The starting design is a 63-residue minibinder against a FidL-like membrane protein from Klebsiella, whose sequence here may be a single domain. The binder lays its fifth strand alongside a target strand and covers the neighbouring surface with mostly hydrophobic side chains.

Target: MKKIKWLAFLLFFTGLPQQVNANANDKIVCEAKHSLYHGQFAIKATYRFIMNDNSGVILINGTAHLGPERYAISREVYFNYKRQSGDDYLLTSQRVYTNPIDTLPELLAQQHYPSFFLKENKKLNFLINSVNQTDYIISFVSTPLFYCNGE

Starting design: GIKLDIDNLTVTVDDPSFYNDDNTETYYSLSKSDDGKTVTLSVTIYKKDEEDPIYKFSTEFKV

The predicted pose of the binder on its target:
């Protein structure tokens, strides 16, 4: 009888850990304007990063040019992630949605984006450094330095 | 990592090996718009034996 009453009190107090979980520290919501130039090819796009509780999305909207040719970019990359150590994150793509207004040929996309952005179940390491409480610098192996403005 | 000093327009890179390989050199710069409200971080990558850059990247943000 006495042992059961004490277990009930312990269960009541275990509710407190929920307010101290790290979800507030792990949530990333930011937007980066980023341009890439390689020869006659260029991308100018806005990247919205949304990451919380081991999953997220990258929303990509912009334009690409190959010499005189212009293309619209509109893609959504859904992913799961794990923080490996420090600022190093491993992202795994889960679904890639290409909006109907996107006109970027897949061959050009393959030449300039890692497969993580193009196909499901592809891994990519991201370096995500806090600049301040809301802003981040995001990089991956082929594409340096997105300054991502928070909220 | 990387540190930005917006007031002095300087960039410090602690581990440049993440962005470089044996055949490339990478240069960083910060600039500020005339009204002081927009900052551009630029990255230029050169192949060591070439004068023209291979890649240019830029990211633009408000301060």
């Amino acid at each position: 009888m006495k042992k059961i009453k004490w277990l009930a009190f312990l269960l009541f107090f275990t509710g407190l850990p929920q307010q101290v979980n790290a979800n507030a520290n792990d949530k990333i919501v930011c937007e980066a304007k980023h341009s890439l130039y390689h020869g006659q090819f260029a991308i100018k796009a806005t990247y919205r990063f949304i990451m919380n509780d081991n999953s997220g999305v990258i929303l990509i909207n912009g334009t690409a040019h190959l010499g005189p040719e212009r293309y619209a970019i509109s893609r959504e990359v859904y992913f799961n992630y794990k923080r490996q150590s420090g600022d190093d994150y491993l992202l795994t793509s889960q679904r890639v949605y290409t909006n109907p207004i996107d006109t970027l040929p897949e061959l050009l996309a393959q030449q300039h984006y890692p497969s993580f952005f193009l196909k499901e179940n592809k891994k990519l390491n991201f370096l995500i450094n806090s600049v301040n409480q809301t802003d981040y610098i995001i990089s991956f192996v082929s594409t340096p330095l997105f300054y991502c403005n928070g909220e | 990592g990387i540190k930005l000093d917006i007031d002095n327009l300087t960039v410090t890179v602690d581990d440049p090996s993440f962005y470089n390989d044996d055949n490339t050199e990478t240069y960083y710069s910060l600039s500020k718009s005339d009204d002081g409200k927009t900052v551009t971080l630029s990255v230029t990558i050169y192949k060591k034996d070439e004068e023209d850059p291979i890649y240019k990247f830029s990211t633009e943000f408000k301060v």

Binder residues Lys56, Ser58 and Glu60 form backbone hydrogen bonds with target Tyr37, Ser35 and Lys33. Binder Phe57 sits between two target strands, while Ile2, Tyr28, Leu41 and Val43 gather around target Leu145. Below, residues belong to the binder unless marked as the target's, and the parent is the best design so far. All structures and binding changes are computed predictions, with no measurement to confirm them.

Lys56 pairs with the backbone of target Tyr37 and rests against that residue. What does Lys56→Ile do?

Prediction: Affinity is expected to stay about level, and the parent is kept. Isoleucine preserves both contacts, which suggests that either side chain can serve here.

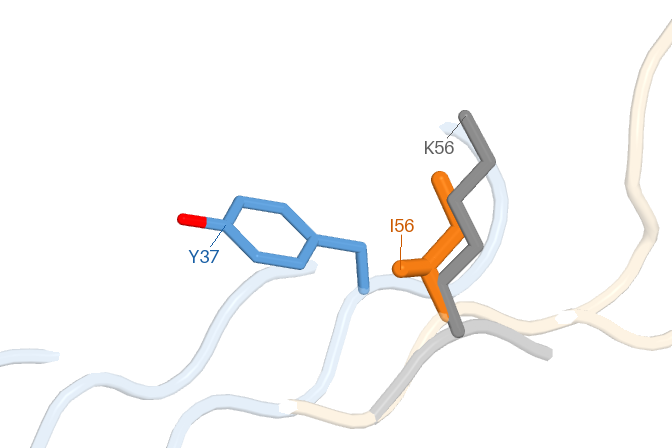
Lys56→Ile beside target Tyr37, with the old side chain gray, the new one orange and the target blue. These views use one predicted model apiece and draw its polar contacts as dashes; the text counts only contacts that most of the models share.

Ser58 makes a backbone hydrogen bond with target Ser35. How does Ser58→Glu fare?

Prediction: The substitution is expected to enhance affinity, and this design becomes the parent. Glu58 keeps the backbone bond, while Tyr19 moves its hydrogen bond from target Ser139 to the backbone of target Ser142. The glutamate adds no contact, so the cause of the gain is unclear.

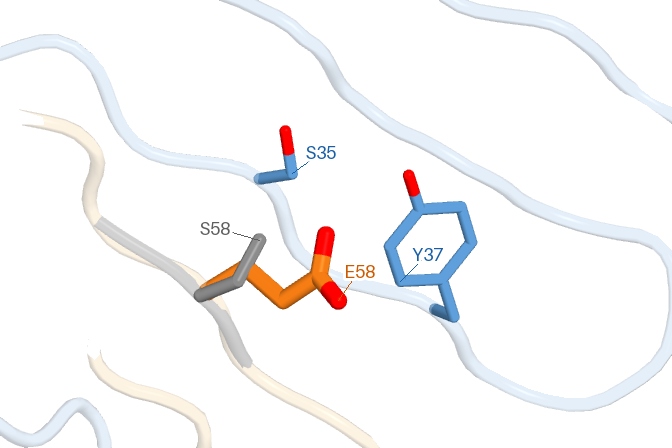
Ser58→Glu with target Ser35 and Tyr37.

Phe18, Leu41 and Phe61 touch target Pro144, Leu145 and Tyr147, respectively. What follows from Phe18→Leu, Leu41→Ile and Phe61→Asn?

Prediction: The modelled interaction gets much weaker. Leu18 has no lasting contact, Ile41 moves over to target Tyr147, and Asn61 hydrogen-bonds to that tyrosine. Lys62 also comes near the like charge of target Lys33. Lost hydrophobic coverage is a plausible cause, though no single substitution can be blamed.

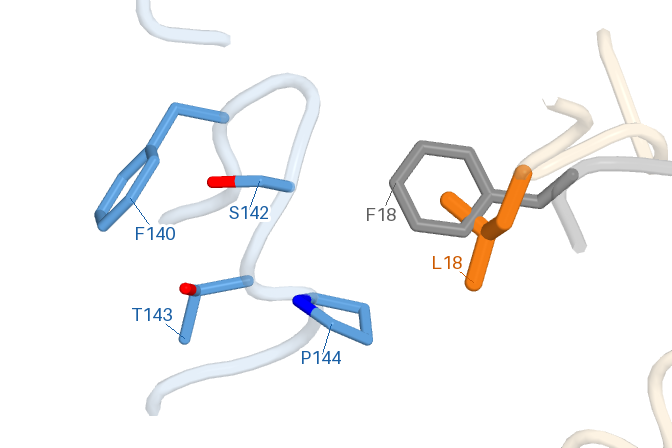
Phe18→Leu with target Phe140, Ser142, Thr143 and Pro144.

Phe18 lies on target Pro144 and Phe61 on target Tyr147, while the Lys62 backbone bonds to target Asn149. What about Phe18→Val, Phe61→Leu and Lys62→Glu?

Prediction: Together they are expected to hurt binding. Val18 loses steady contact, although Leu61 still meets target Tyr147 and both Glu60 and Glu62 gain contacts with target Asn149. These additions apparently fail to repay the loss of two aromatic rings.

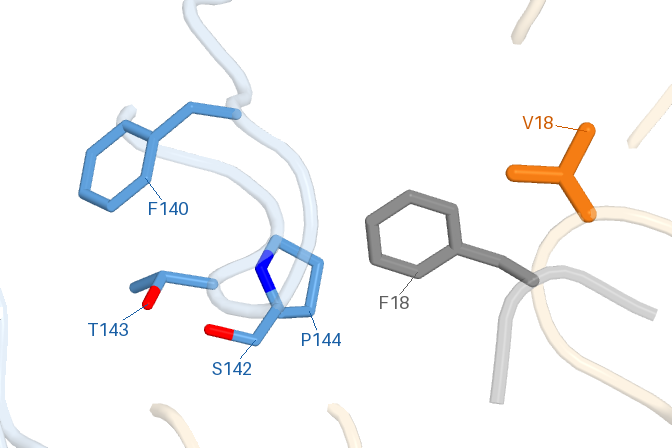
Phe18→Val with target Phe140, Ser142, Thr143 and Pro144.

Leu41 sits against target Leu145. What is the effect of Leu41→Lys?

Prediction: It is predicted to destabilize the complex severely. The binder cannot be placed reliably, so its new contacts are unknown. A likely reason is the cost of burying a charged group in a hydrophobic cluster.

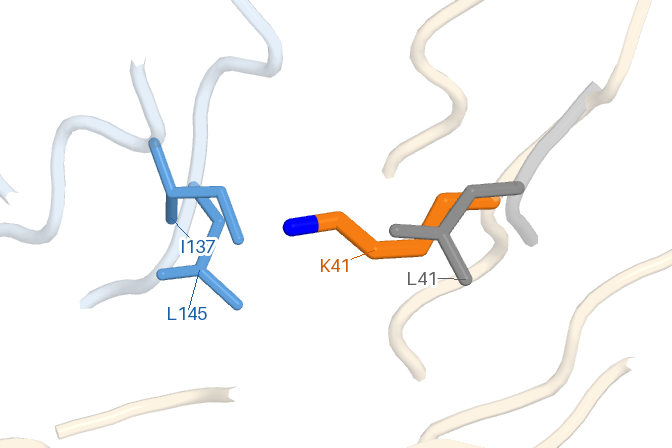
Leu41→Lys with target Ile137 and Leu145.

Ile54 only grazes target Tyr37, His38 and Gly39. How does Ile54→Phe compare?

Prediction: The modelled interaction is essentially unchanged, and Ile54 stays. The ring merely brushes target Tyr37 and His38, so this position is probably too peripheral for the added bulk to matter.

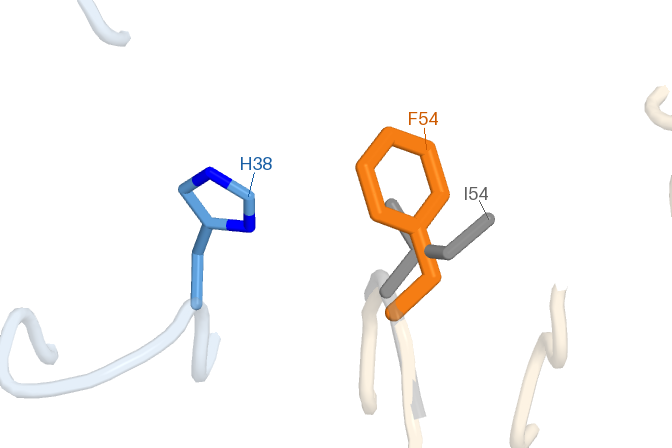
Ile54→Phe near target His38, with the parent overlaid on the new pose.

Lys56 and Glu60 pair with target Tyr37 and Lys33, and Phe57 nestles among target His34, Leu36, Thr143 and Pro144. What comes of Lys56→Phe, Phe57→Gln and Glu60→Asp?

Prediction: This set is expected to reduce affinity sharply. The strand pairing survives, and Gln57 hydrogen-bonds to target His34 and the backbone of target Leu145. However, position 57 loses target Thr143, and Val43 loses target Leu145. Polar bonds may be a poor exchange for a buried ring, though the other substitutions could contribute.

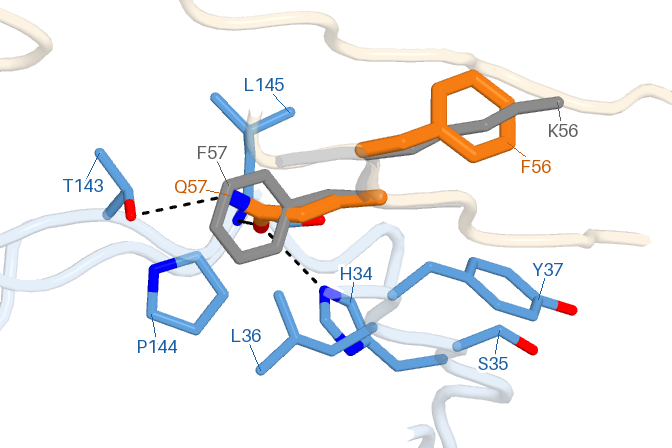
Phe57→Gln and Lys56→Phe with target His34 to Tyr37 and Thr143 to Leu145.

In the parent carrying Glu58, Lys56 still pairs with and leans on target Tyr37. What does Lys56→Ile do here?

Prediction: It is expected neither to help nor to hurt, and is not adopted. Ile56 makes the same contacts, consistent with a position that works largely through its backbone.

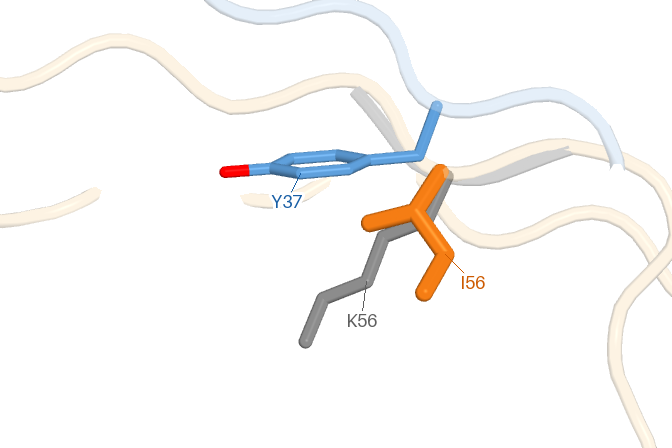
Lys56→Ile beside target Tyr37, with the parent overlaid on the new pose.

Ile2 touches target Ile137 and Leu145, Phe57 fills the space by target His34 and Pro144, and Phe61 meets target Tyr147. How do Ile2→Phe, Phe57→Asn and Phe61→Tyr fare?

Prediction: The modelled interaction becomes far weaker, and no trustworthy binding arrangement emerges. A small polar residue at 57 could leave hydrophobic surface uncovered, and the larger residues could crowd their neighbours, but there are no dependable contacts to test either idea.

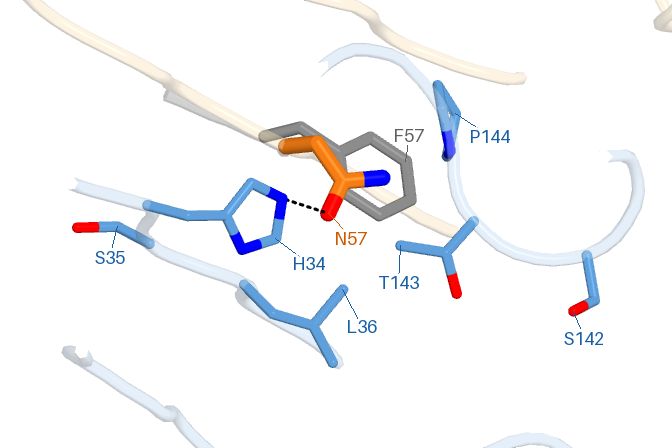
Phe57→Asn with target His34 to Leu36 and Ser142 to Pro144.

Leu41 is part of the cluster around target Leu145. What happens with Leu41→Phe?

Prediction: This is expected to reduce affinity. Phe41 still reaches target Leu145, but the binder shifts and Ile2 loses target Ile137. Hydrophobic character alone seems insufficient, since the ring is probably too bulky for the space leucine fills.

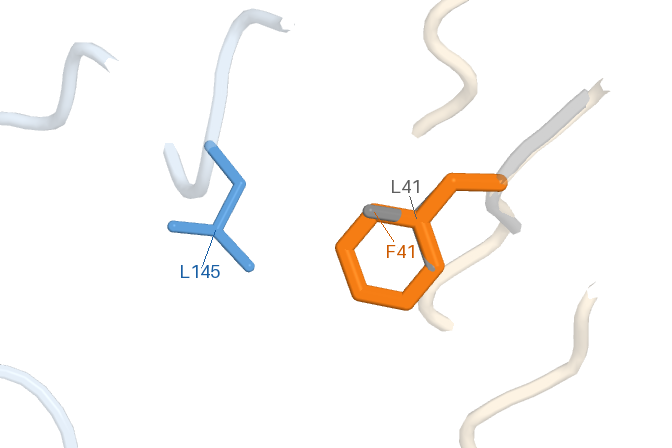
Leu41→Phe beside target Leu145, with the parent overlaid on the new pose.

Tyr28 contacts target Leu145, Lys56 target Tyr37, and Phe57 target His34, Leu36, Thr143 and Pro144. What results from Tyr28→Asn, Lys56→Met and Phe57→Met?

Prediction: The combination is predicted to destabilize the complex greatly. The binder shifts, Asn28 holds no steady contact, and Val43 leaves target Leu145. Met56 keeps the old contacts, but Met57 misses target Pro144. The two rings may supply packing that these slimmer replacements cannot.

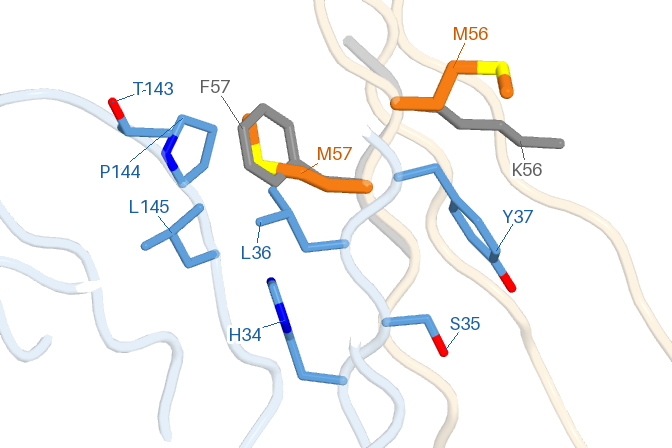
Phe57→Met and Lys56→Met with target His34 to Tyr37 and Thr143 to Leu145.

Tyr28 and Leu41 share target Leu145, and Phe61 rests on target Tyr147. What do Tyr28→Gln, Leu41→Phe and Phe61→Leu do?

Prediction: They are expected to hurt binding badly. Phe41 and Leu61 retain their partners, but Gln28 and Val43 are out of touch with target Leu145. The loss exceeds that of Leu41→Phe alone, suggesting that one or both rings at 28 and 61 matter.

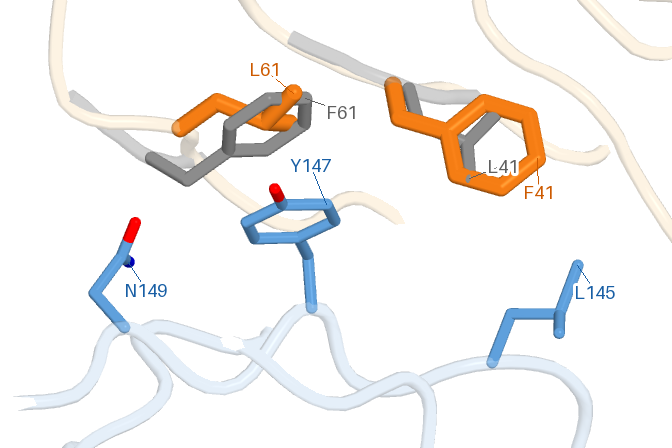
Phe61→Leu and Leu41→Phe with target Leu145, Tyr147 and Asn149.

Ser17 has no stable target contact, and Glu58 pairs with target Ser35. Tyr19 bonds to the backbone of target Ser142 and Thr143 and touches target Ser142 and Pro144. What about Ser17→Gly, Tyr19→Phe and Glu58→Ser?

Prediction: The modelled interaction gets weaker. Lacking a hydroxyl, Phe19 keeps only target Pro144, while Gly17 stays unengaged and Ser58 remains paired. Undoing the earlier gain at 58 may be explanation enough, though the lost bonds or a looser loop could add to it.

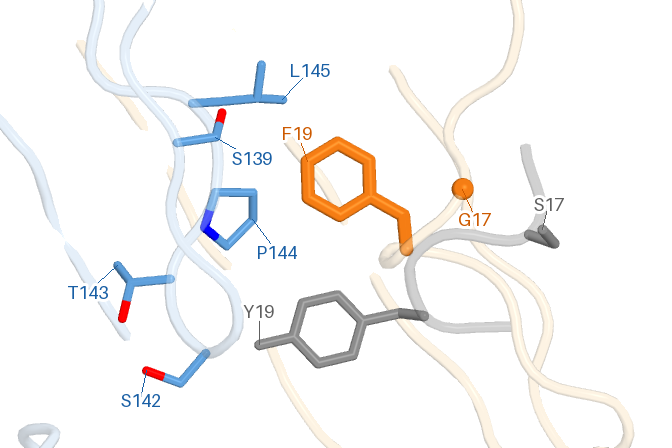
Tyr19→Phe and Ser17→Gly with target Ser139 and Ser142 to Leu145.

Phe18 meets target Pro144, Tyr28 meets target Leu145, and Phe57 bridges target His34, Leu36, Thr143 and Pro144. How do Phe18→Asp, Tyr28→Arg and Phe57→Tyr compare?

Prediction: The trio is expected to reduce affinity. Asp18 just skims target Val141, Arg28 finds no regular partner, Tyr57 loses target Thr143, and Val43 loses target Leu145. More polar side chains probably suit this hydrophobic patch poorly, but their shares cannot be separated.

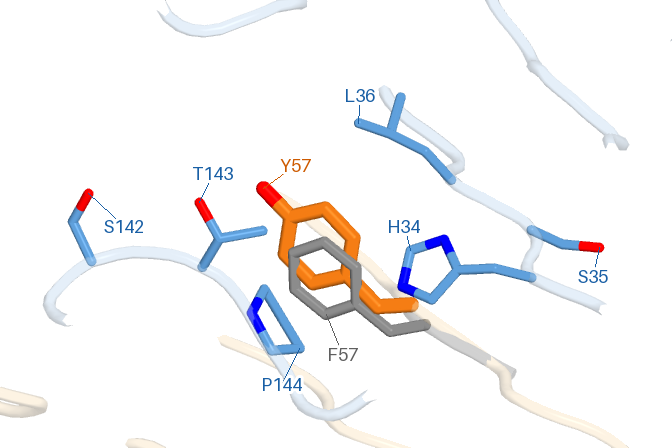
Phe57→Tyr with target His34 to Leu36 and Ser142 to Pro144.

Tyr55 touches target His38, Lys56 touches target Tyr37, and Phe57 spans the two target strands. What follows from Tyr55→Lys, Lys56→Leu and Phe57→Ser?

Prediction: These substitutions are predicted to destabilize the complex. Lys55 moves to target Leu36, and Leu56 holds on to target Tyr37. Ser57 hydrogen-bonds to target His34 and touches target Pro144, but no longer reaches target Leu36 or Thr143. Reduced aromatic packing is a plausible cause.

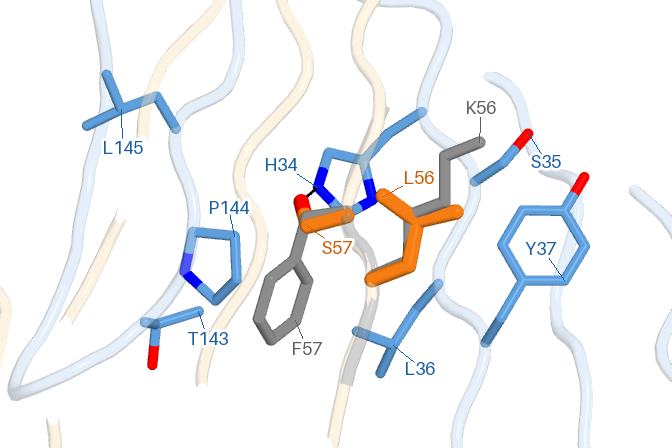
Phe57→Ser and Lys56→Leu with target His34 to Tyr37 and Thr143 to Leu145.

Glu60 pairs through its backbone with target Lys33. What is the effect of Glu60→Leu?

Prediction: Little change in affinity is expected, and the parent stands. Leu60 keeps the pairing and also lies against target Lys33, so a negative charge seems unnecessary here.

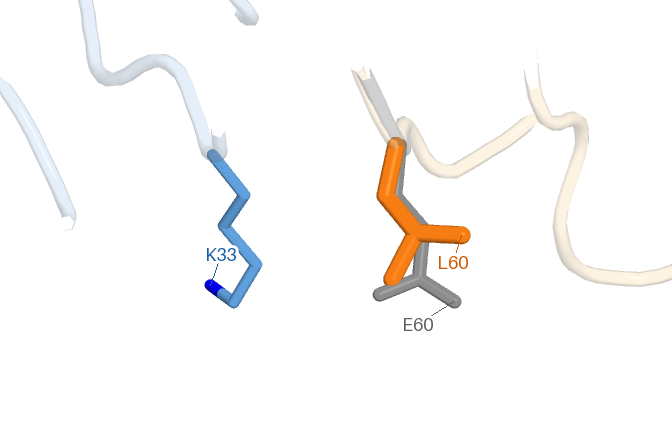
Glu60→Leu beside target Lys33.

Glu58 shares a backbone hydrogen bond with target Ser35. How does Glu58→Asp fare?

Prediction: The modelled interaction holds about steady, and Glu58 is retained. Asp58 makes the same bond, suggesting that either acidic side chain fits. Tyr19 loses its bond to target Ser142 without evident cost, so that bond is unlikely to be decisive.

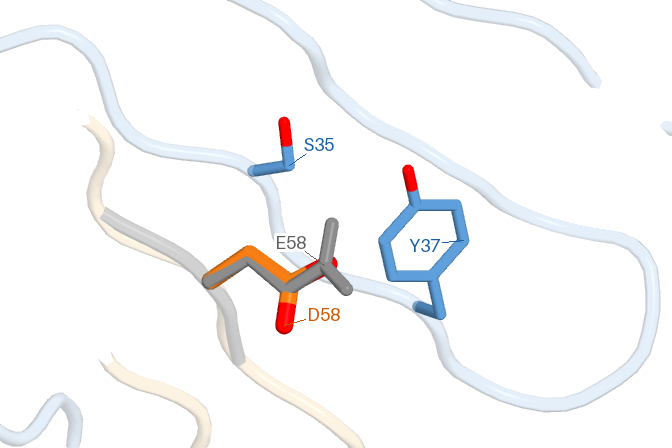
Glu58→Asp with target Ser35 and Tyr37.

Ile2 contacts target Ile137 and Leu145, Phe18 target Pro144, and Lys56 target Tyr37. What comes of Ile2→Val, Phe18→Pro and Lys56→Ile?

Prediction: The set is predicted to stabilize the complex, and this design becomes the parent. Val2 now meets target Pro144, Pro18 meets target Val141, and Ile56 keeps the old contacts. Val13 and the Pro16 backbone engage target Ser142, while Tyr28 and Leu41 trade target Leu145 for Pro144. Since Lys56→Ile alone is neutral, the gain probably involves position 2, position 18 or both. Proline may stiffen the binder's loop in a shape that suits the target's.

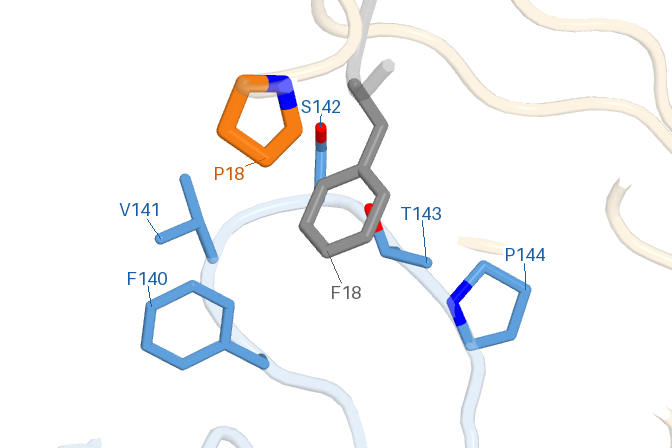
Phe18→Pro with target Phe140 to Pro144.

The Pro16 backbone hydrogen-bonds to target Ser142. What does Pro16→Gln do?

Prediction: It is expected to hurt binding. Gln16 preserves the bond, while Asp15 replaces Val13 against target Ser142. The contacts explain little, but losing proline's rigidity may leave the loop less well organized.

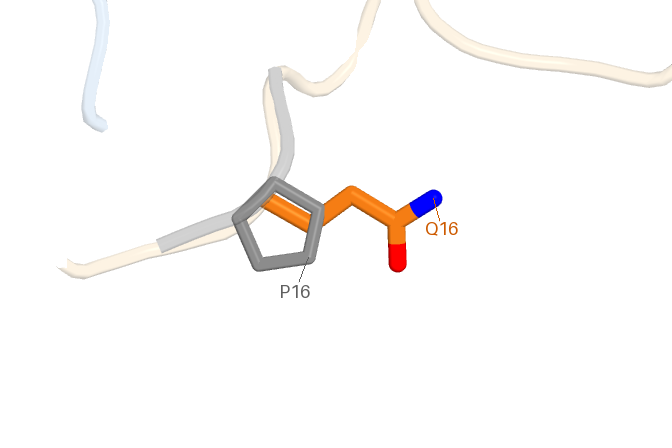
Pro16→Gln, with no target residue near enough to be drawn.

The best design overall carries Ile2→Val, Phe18→Pro, Lys56→Ile and Ser58→Glu. Its interface is modelled with confidence, and its predicted interaction is far stronger than that of the starting design.

Final design: GVKLDIDNLTVTVDDPSPYNDDNTETYYSLSKSDDGKTVTLSVTIYKKDEEDPIYIFETEFKV

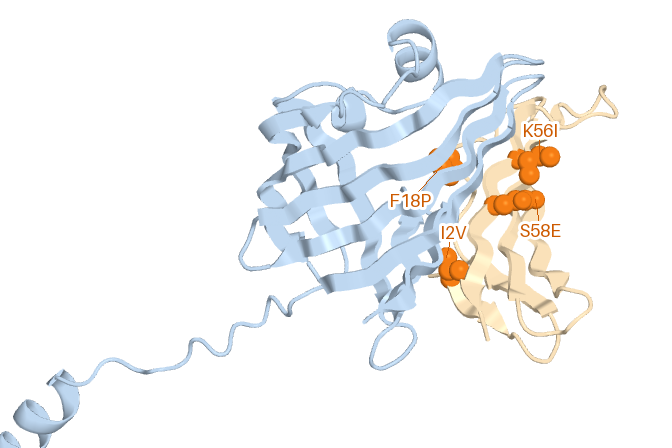
The final complex, with the target pale blue, the binder pale orange and the side chains that differ from the start as orange spheres.

For this target, the predictions favor a binder strand that pairs with target Lys33, Ser35 and Tyr37. The paired positions allow some variety: lysine or isoleucine at 56, glutamate or leucine at 60, and preferably an acidic residue at 58. Thr59 ties the strand to the backbone of target Lys33 and Tyr147.

Beside that strand, they favor close hydrophobic packing, with Phe57 against target Leu36 and Leu145, Leu4 and Phe61 against target Tyr147, and Val2, Tyr28, Leu41 and Val43 around target Pro144. A loop with prolines at 16 and 18 appears to suit target Val141 and Ser142.

The clearest things to avoid are lysine or a bulky ring at 41 and glutamine in place of Pro16. Every design that replaces Tyr28, Phe57 or Phe61 is also predicted to bind more weakly. Those substitutions always come with others, but on that evidence the predictions favor keeping all three aromatic side chains, even over polar replacements that add hydrogen bonds.